# Tuning a minibinder against a Selaginella kinase-domain protein

The target is a protein kinase domain-containing protein from Selaginella moellendorffii, possibly just one domain of it. Its site is a largely helical surface with a hydrophobic middle, bordered by charged side chains and loops.

Target sequence: MITNTRGYAAPEVSSGGALTTKSEVYSFGVVLCVLLSGQTDVAALNPVALLKQKLKRLMDPKLEKSYNGSQARTIQQTALKCIQRDPMQRPDMIRVEAWLRSLLLHT

Starting minibinder, 71 residues: SKKLKERKITFEYIKRASEIIMEWIKQQAEEQGGDEEGEELYKSGKKFINKFLKPLKDSIEEEEEEEEEEQ

Predicted starting complex, target first:
């Protein structure tokens, strides 16, 4: 199952813990990291290190010509919350969706 | 079950959040002039997201079948 796959799995799942909705939130945060950065080798991915970089260094070169910086930072910050080591600190997906919804209100 | 319902709600919102992100990527690509590089970015991102979503959906459907068999 993909949420057990190296790179996507939450730390507690990698250590033998059960899959939960919070571990699925973590995996979604990794998806956001991949989409922002263009780094497709998920097994080698260090999402915390990538997402903590300044936006300019994080972002996929294919987006460098034109991306909205404040919107990209919103996605970056959301992903950081999703990949927190403590599952109890991770948002639920209803809240994640609500944060991301703001991206489309300006367009 | 309550646990299965939570999984289903979480998946629904993962799908919605994924759609939002893909729409955002599409808009950024269009603002770059809609060139071939932007189109490939959108297509590869969509393929990547679907590789993530399908196993989750399959896992939820498997859990539903197991609960139905217990009834």

The structures here are computed, and every verdict on binding likewise comes from calculation rather than experiment.

The binder's first helix lays Y13, I20, I21 and W24 against the target, while its second contributes F48, I49 and F52. Each variant makes replacements in the running best, initially this starting binder.

## Q27L and E31D

Problem: What's the likely effect of Q27L with E31D?

Solution: Likely no real change. Binder position 27 only grazes target L104 before and after, and position 31 likewise brushes target S66. Such marginal contacts probably give neither replacement much influence.

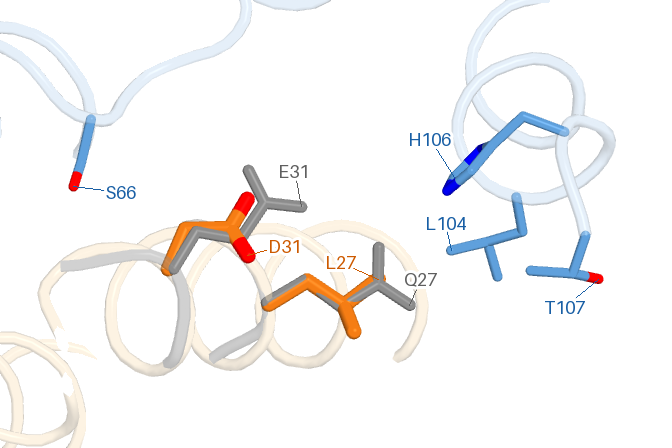
Q27L and E31D near target S66, L104 and T107, with old side chains gray, new ones orange and target residues blue. Each close-up shows one of several predicted models, with close polar atoms joined by dashes; the description keeps to bonds found in a majority of the models.

## I21V and E31K

Problem: Is the I21V, E31K variant predicted to bind more strongly?

Solution: No, it appears comparable. The shorter valine keeps target L32 and L100 but loses I75, while the lysine hydrogen-bonds to the backbone of target S66. Small gains and losses may cancel, and the starting design stays.

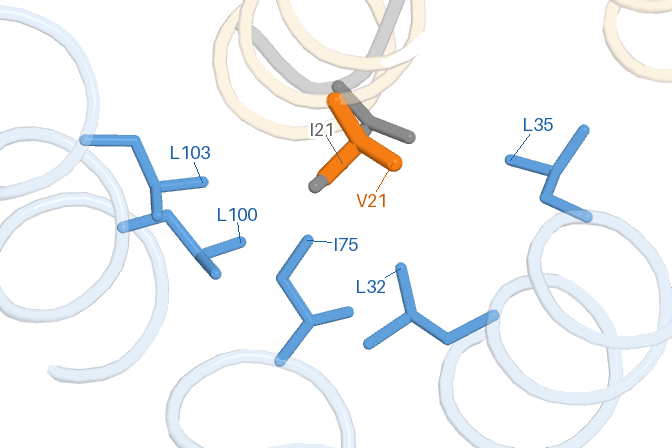
I21V among target L32, I75 and L100.

## A17R, I21K, E31H and L41M

Problem: Relative to the running best, would A17R, I21K, E31H and L41M be expected to raise or lower binding?

Solution: Lower it sharply, most likely. Binder A17 originally rests on target F28, and I21 on target L32, I75 and L100. The variant cannot be placed reliably, but burying positive charges in these hydrophobic spots is a plausible cause.

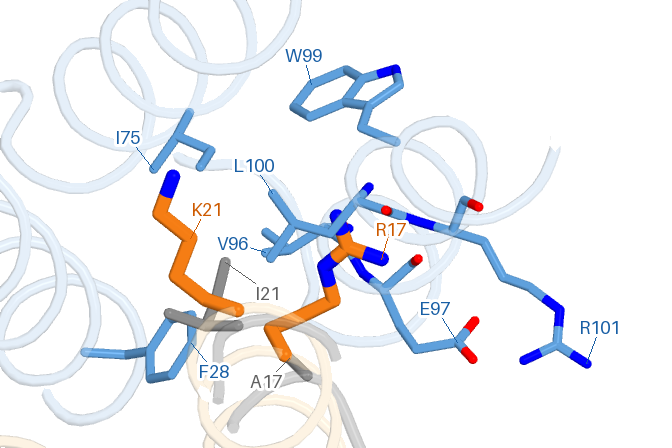
I21K and A17R laid onto the earlier design's pose, near target F28, I75 and L100.

## R7D, S18F, Q28R and L56F

Problem: What's the predicted binding outcome of R7D, S18F, Q28R and L56F?

Solution: A large reduction. R7D removes a salt bridge to target E24, and binder D35 loses its own to target K65. The new F18 meets target F28 and V31, and R28 hydrogen-bonds to target S66 and Q71 instead of N68, apparently without compensating. No single replacement can be blamed.

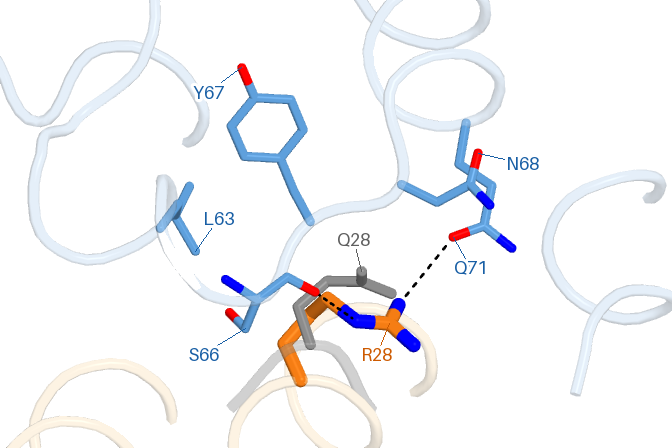
Q28R beside target S66, Y67, N68 and Q71.

## G45S and F48V

Problem: Is G45S with F48V a neutral change for predicted binding?

Solution: No, it's beneficial, and this becomes the running best. In the second helix, valine keeps target V34 and L35 but gives up Y8 and V31, while position 45 still skims target L35. Binder E40 gains contact with target K62. Serine may steady the helix better than glycine, but the contacts do not clearly explain the gain.

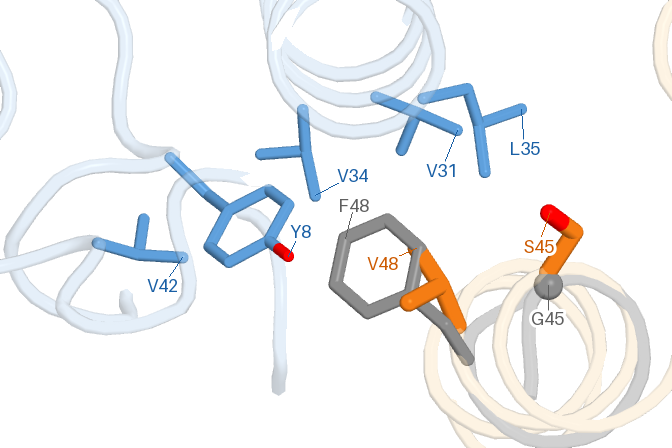
F48V and G45S near target Y8, V31, V34 and L35.

## A17F, S18D, Q32N and V48P

Problem: Do A17F, S18D, Q32N and V48P improve modelled binding?

Solution: No, they make it far worse, and no dependable pose emerges. Binder A17 and S18 lie by target F28, where a bulky ring and an acid may fit badly. Proline could also distort the helix that holds V48 against target V34 and L35.

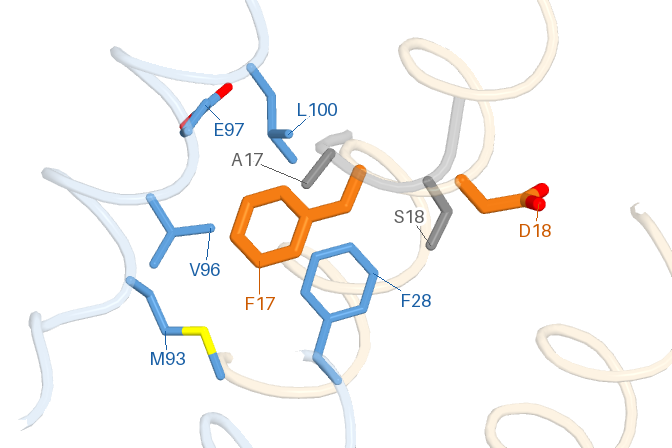
A17F and S18D near target F28, M93 and E97.

## I20D, W24I, Q28A and F52M

Problem: What's the likely effect of I20D, W24I, Q28A and F52M?

Solution: Likely a loss in binding. Aspartate replaces a well-packed isoleucine and brings like charge near target E97. W24I and Q28A remove hydrogen bonds to target Q71 and N68 respectively, and F52M gives up target I2 and S27. Any of these could contribute.

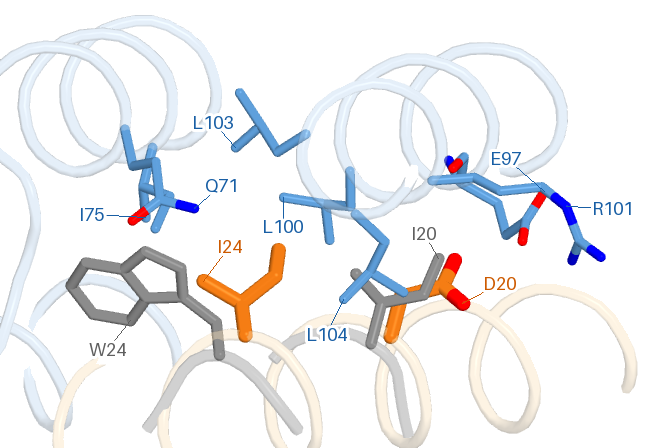
W24I and I20D near target Q71, I75, E97 and L104.

## E6M, E40P, K51M and S59N

Problem: Is the E6M, E40P, K51M, S59N variant predicted to bind more strongly?

Solution: No, it appears to bind more weakly. E40P loses target K62, and nearby binder E37 loses its salt bridge to target K65, suggesting that proline disturbs this part of the second helix. E6M loosens contact with target T21, while positions 51 and 59 change little.

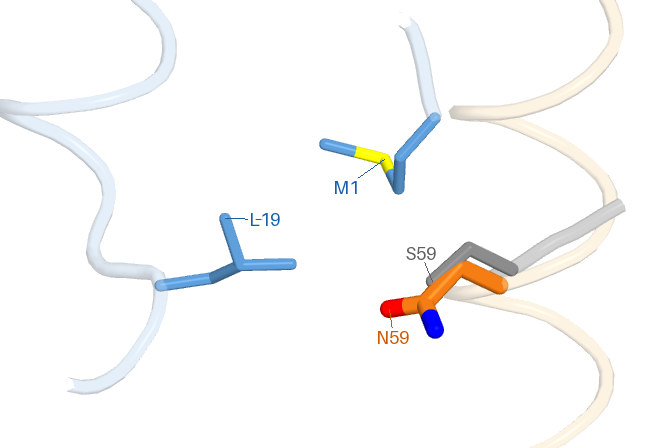
S59N with target M1 and L19.

## Y13N and A17I

Problem: Would Y13N with A17I be expected to raise or lower binding?

Solution: Lower it, most likely. Asparagine hydrogen-bonds to target E97 but loses the tyrosine's contact with I94. Isoleucine reaches more of the target than alanine does, yet binder I20 and I21 both lose target L100. The added bulk may prop the first helix away.

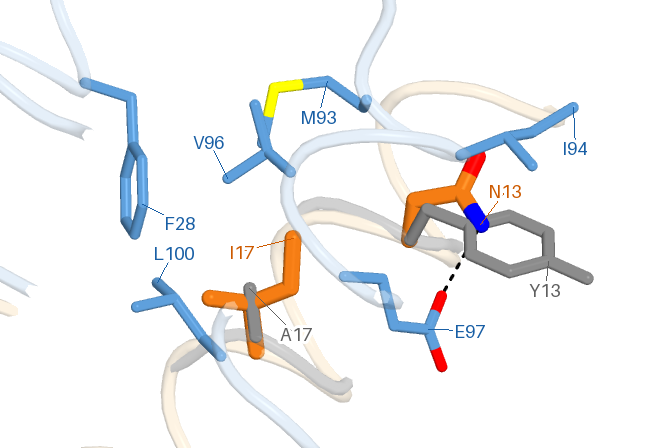
A17I and Y13N among target F28, I94, E97 and L100.

## K3L, I21V, E37P and P55G

Problem: What's the computed binding outcome of K3L, I21V, E37P and P55G?

Solution: An improvement, so all four join the running best. L3 now grazes target L19 and T21, V21 loses target I75, P37 keeps target K62 without the K65 salt bridge, and G55 eases off target M1. Elsewhere, binder W24 and Q28 gain target Y67, and Q27 gains target T107.

Adding a proline early in the second helix and removing a later one may seat the binder better. I21V appears neutral when paired with E31K, which hints that the others matter, though none is isolated.

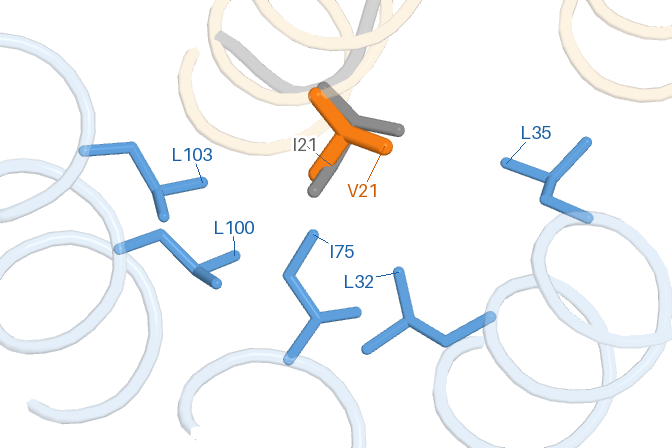
I21V near target L32, L35, I75 and L100.

## V21W, W24I, D35W and F52S

Problem: Are V21W, W24I, D35W and F52S neutral for predicted binding?

Solution: No, they're severely detrimental. W24I abandons target Y67, Q71, A72 and I75, while F52S keeps only target I2 from a patch including F28 and V31. The new W21 reaches target L35, L36 and I75 but apparently cannot make up for the lost rings. In the binder's loop, W35 finds no lasting partner.

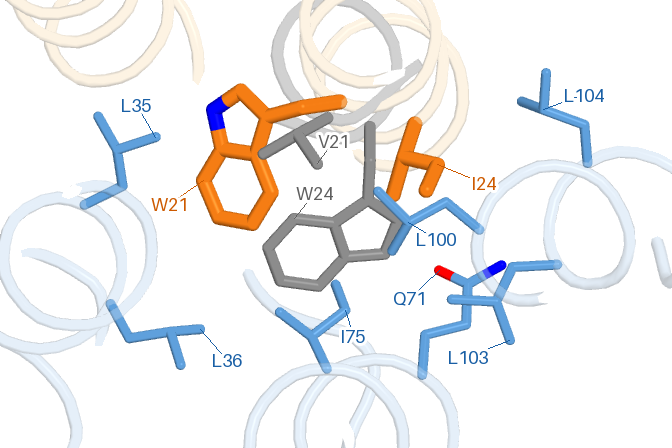
W24I and V21W among target L35, L36, Q71 and I75.

## S18I, W24Y, P37W and K51L

Problem: Do S18I, W24Y, P37W and K51L improve predicted binding?

Solution: No, they make it much worse. Tyrosine still touches target Q71 and I75 but loses Y67, A72, L103 and the Q71 hydrogen bond, suggesting that an aromatic ring alone is insufficient. K51L loses target I2. Added packing by I18 on target F28 and W37 on target L63 does not rescue the variant.

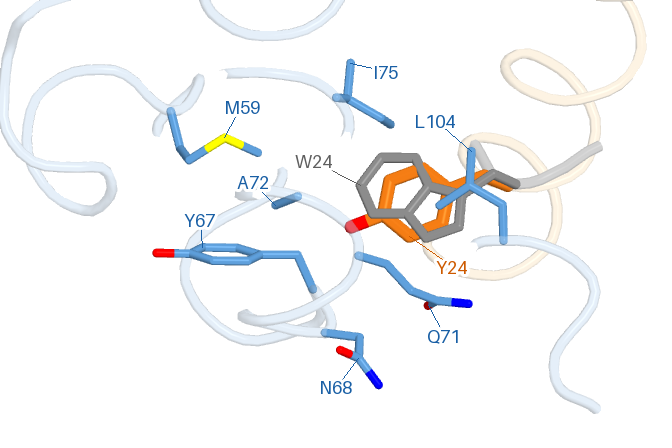
W24Y beside target Y67, Q71, A72 and I75.

## T10N and I60V

Problem: What's the likely effect of T10N with I60V?

Solution: Likely no real change. Asparagine keeps the threonine's contacts with target T21 and M93 and adds hydrogen bonds to E24 and the T21 backbone. These may merely replace bonds to water. Binder position 60 makes no lasting contact either way.

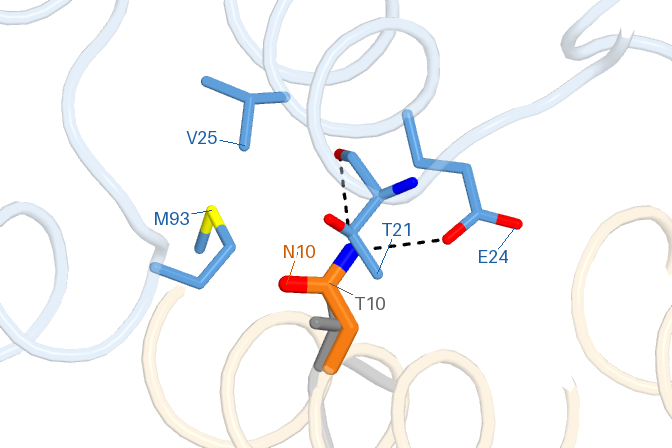
T10N beside target T21, E24 and M93.

## T10N and N50K

Problem: Is the T10N, N50K variant predicted to bind more strongly?

Solution: No, it appears comparable. Binder N10 forms the same hydrogen bonds, while position 50 in the second helix engages the target with neither side chain. Neither replacement is kept.

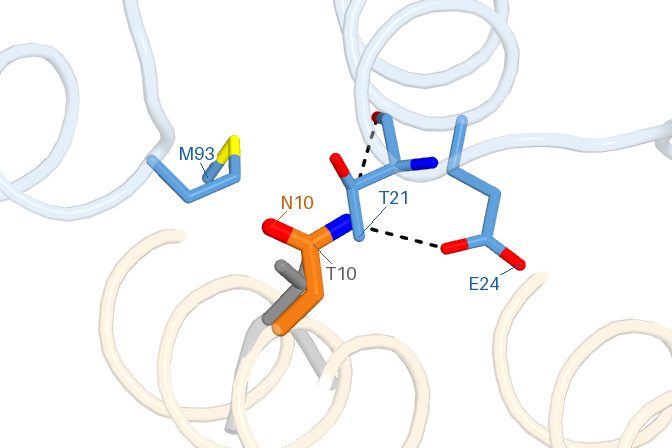
T10N with target T21, E24 and M93.

## S44T and I49V

Problem: Would S44T with I49V be expected to raise or lower binding?

Solution: Neither; it would likely leave binding unchanged. The threonine only brushes target T40, and valine preserves the isoleucine's contact with target L35, so the lost methyl group seems dispensable.

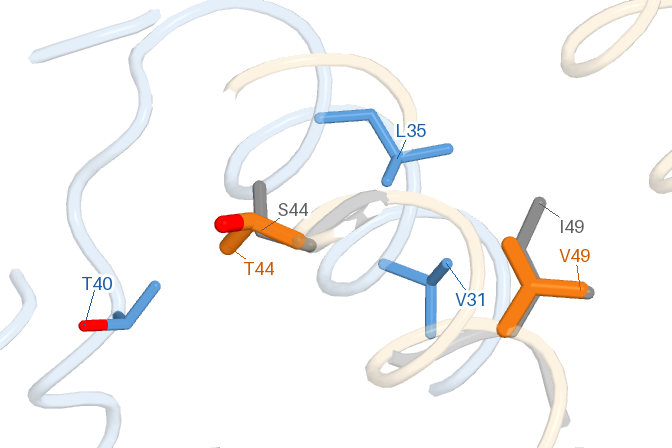
I49V and S44T near target V31, L35 and T40.

## T10N and E63F

Problem: What's the modelled binding outcome of T10N with E63F?

Solution: No meaningful shift. Binder N10 again bonds to target T21 and E24 without evident benefit. Position 63 has no persistent target contact as glutamate or phenylalanine, so the ring probably has nothing to grip.

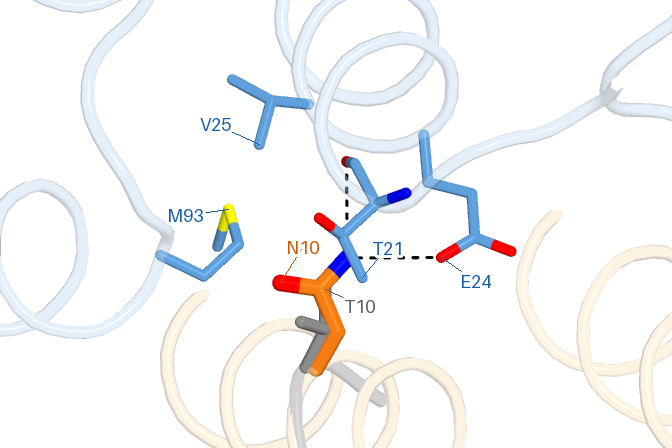
T10N near target T21, E24, V25 and M93.

## A17K and W24T

Problem: Is A17K with W24T neutral as far as predicted binding goes?

Solution: No, it's highly detrimental, and the variant's placement is uncertain. Lysine probably crowds the spot where alanine meets target F28 and E97, despite that glutamate's opposite charge. Threonine is likely too small to span target Y67, I75 and L103 as tryptophan does.

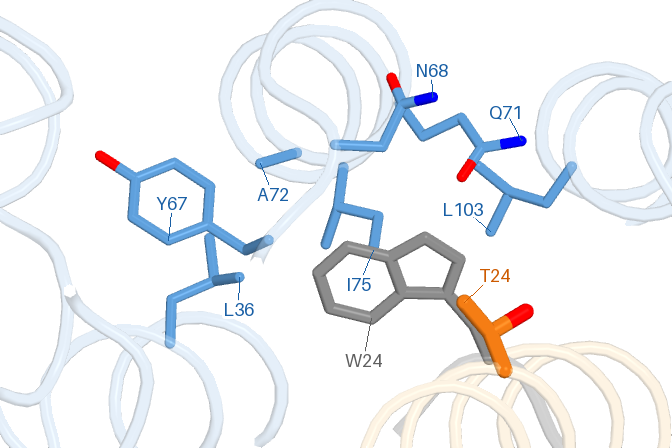
W24T laid onto the earlier design's pose, near target Y67, Q71, I75 and L103.

## E6R and I49V

Problem: Does E6R with I49V improve computed binding?

Solution: No, it's roughly neutral. Binder position 6 only skims target T21 with either charge, and valine again holds target L35. The running best stays.

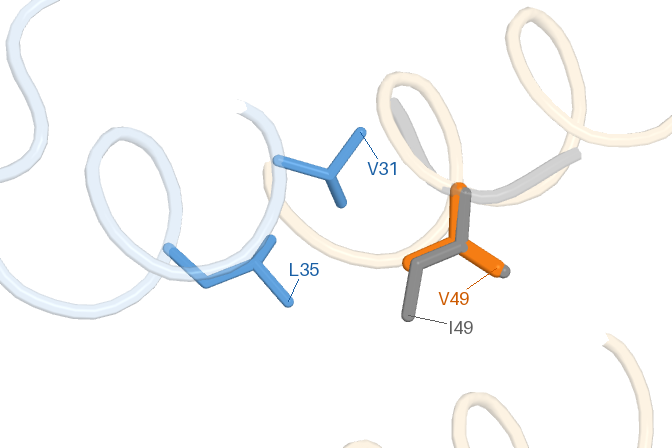
I49V beside target V31 and L35.

## Q32S and I49F

Problem: What's the likely effect of Q32S with I49F?

Solution: Likely a loss in binding. Serine loses the glutamine's hydrogen bond to the target K62 backbone and its packing against L63. Phenylalanine adds target V31, but binder I25 loses target L35 and V48 loses target V34. Shorter reach, crowding or both may be responsible.

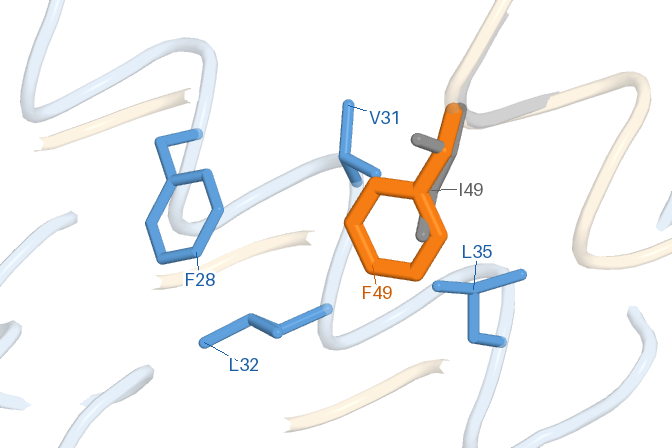
I49F among target F28, V31, L32 and L35.

## What this target wants from a binder

The best design overall carries K3L, I21V, E37P, G45S, F48V and P55G. It has a confidently modelled interface and is predicted to bind better than the start.

Final sequence: SKLLKERKITFEYIKRASEIVMEWIKQQAEEQGGDEPGEELYKSSKKVINKFLKGLKDSIEEEEEEEEEEQ

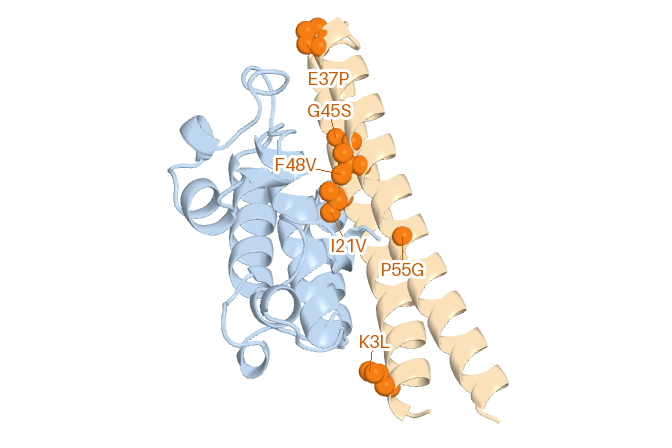
The final complex, with the target pale blue, the binder pale orange and side chains that differ from the start as orange spheres.

The predictions favor a hydrophobic core with large aromatic anchors: binder W24 against target Y67, Q71 and I75, and F52 against target I2, F28 and V31. They also favor Y13 over target I94, a small alanine at 17, and aliphatic side chains at 20 and 21 by target L100. Modest branched residues suffice at 48 and 49 beside target L35.

At the rim, the favored design keeps salt bridges from R7 and R16 to target E24 and E97, and glutamines at 28 and 32 long enough to reach the target's loop backbone. Extra hydrogen bonds at position 10 bring no predicted gain.

Because replacements come in groups, individual effects remain inferences. Still, the predictions favor avoiding bulk at 17, charge at 17, 20 or 21, smaller side chains at 24 and 52, and proline at 40 or 48, although proline is accommodated at 37.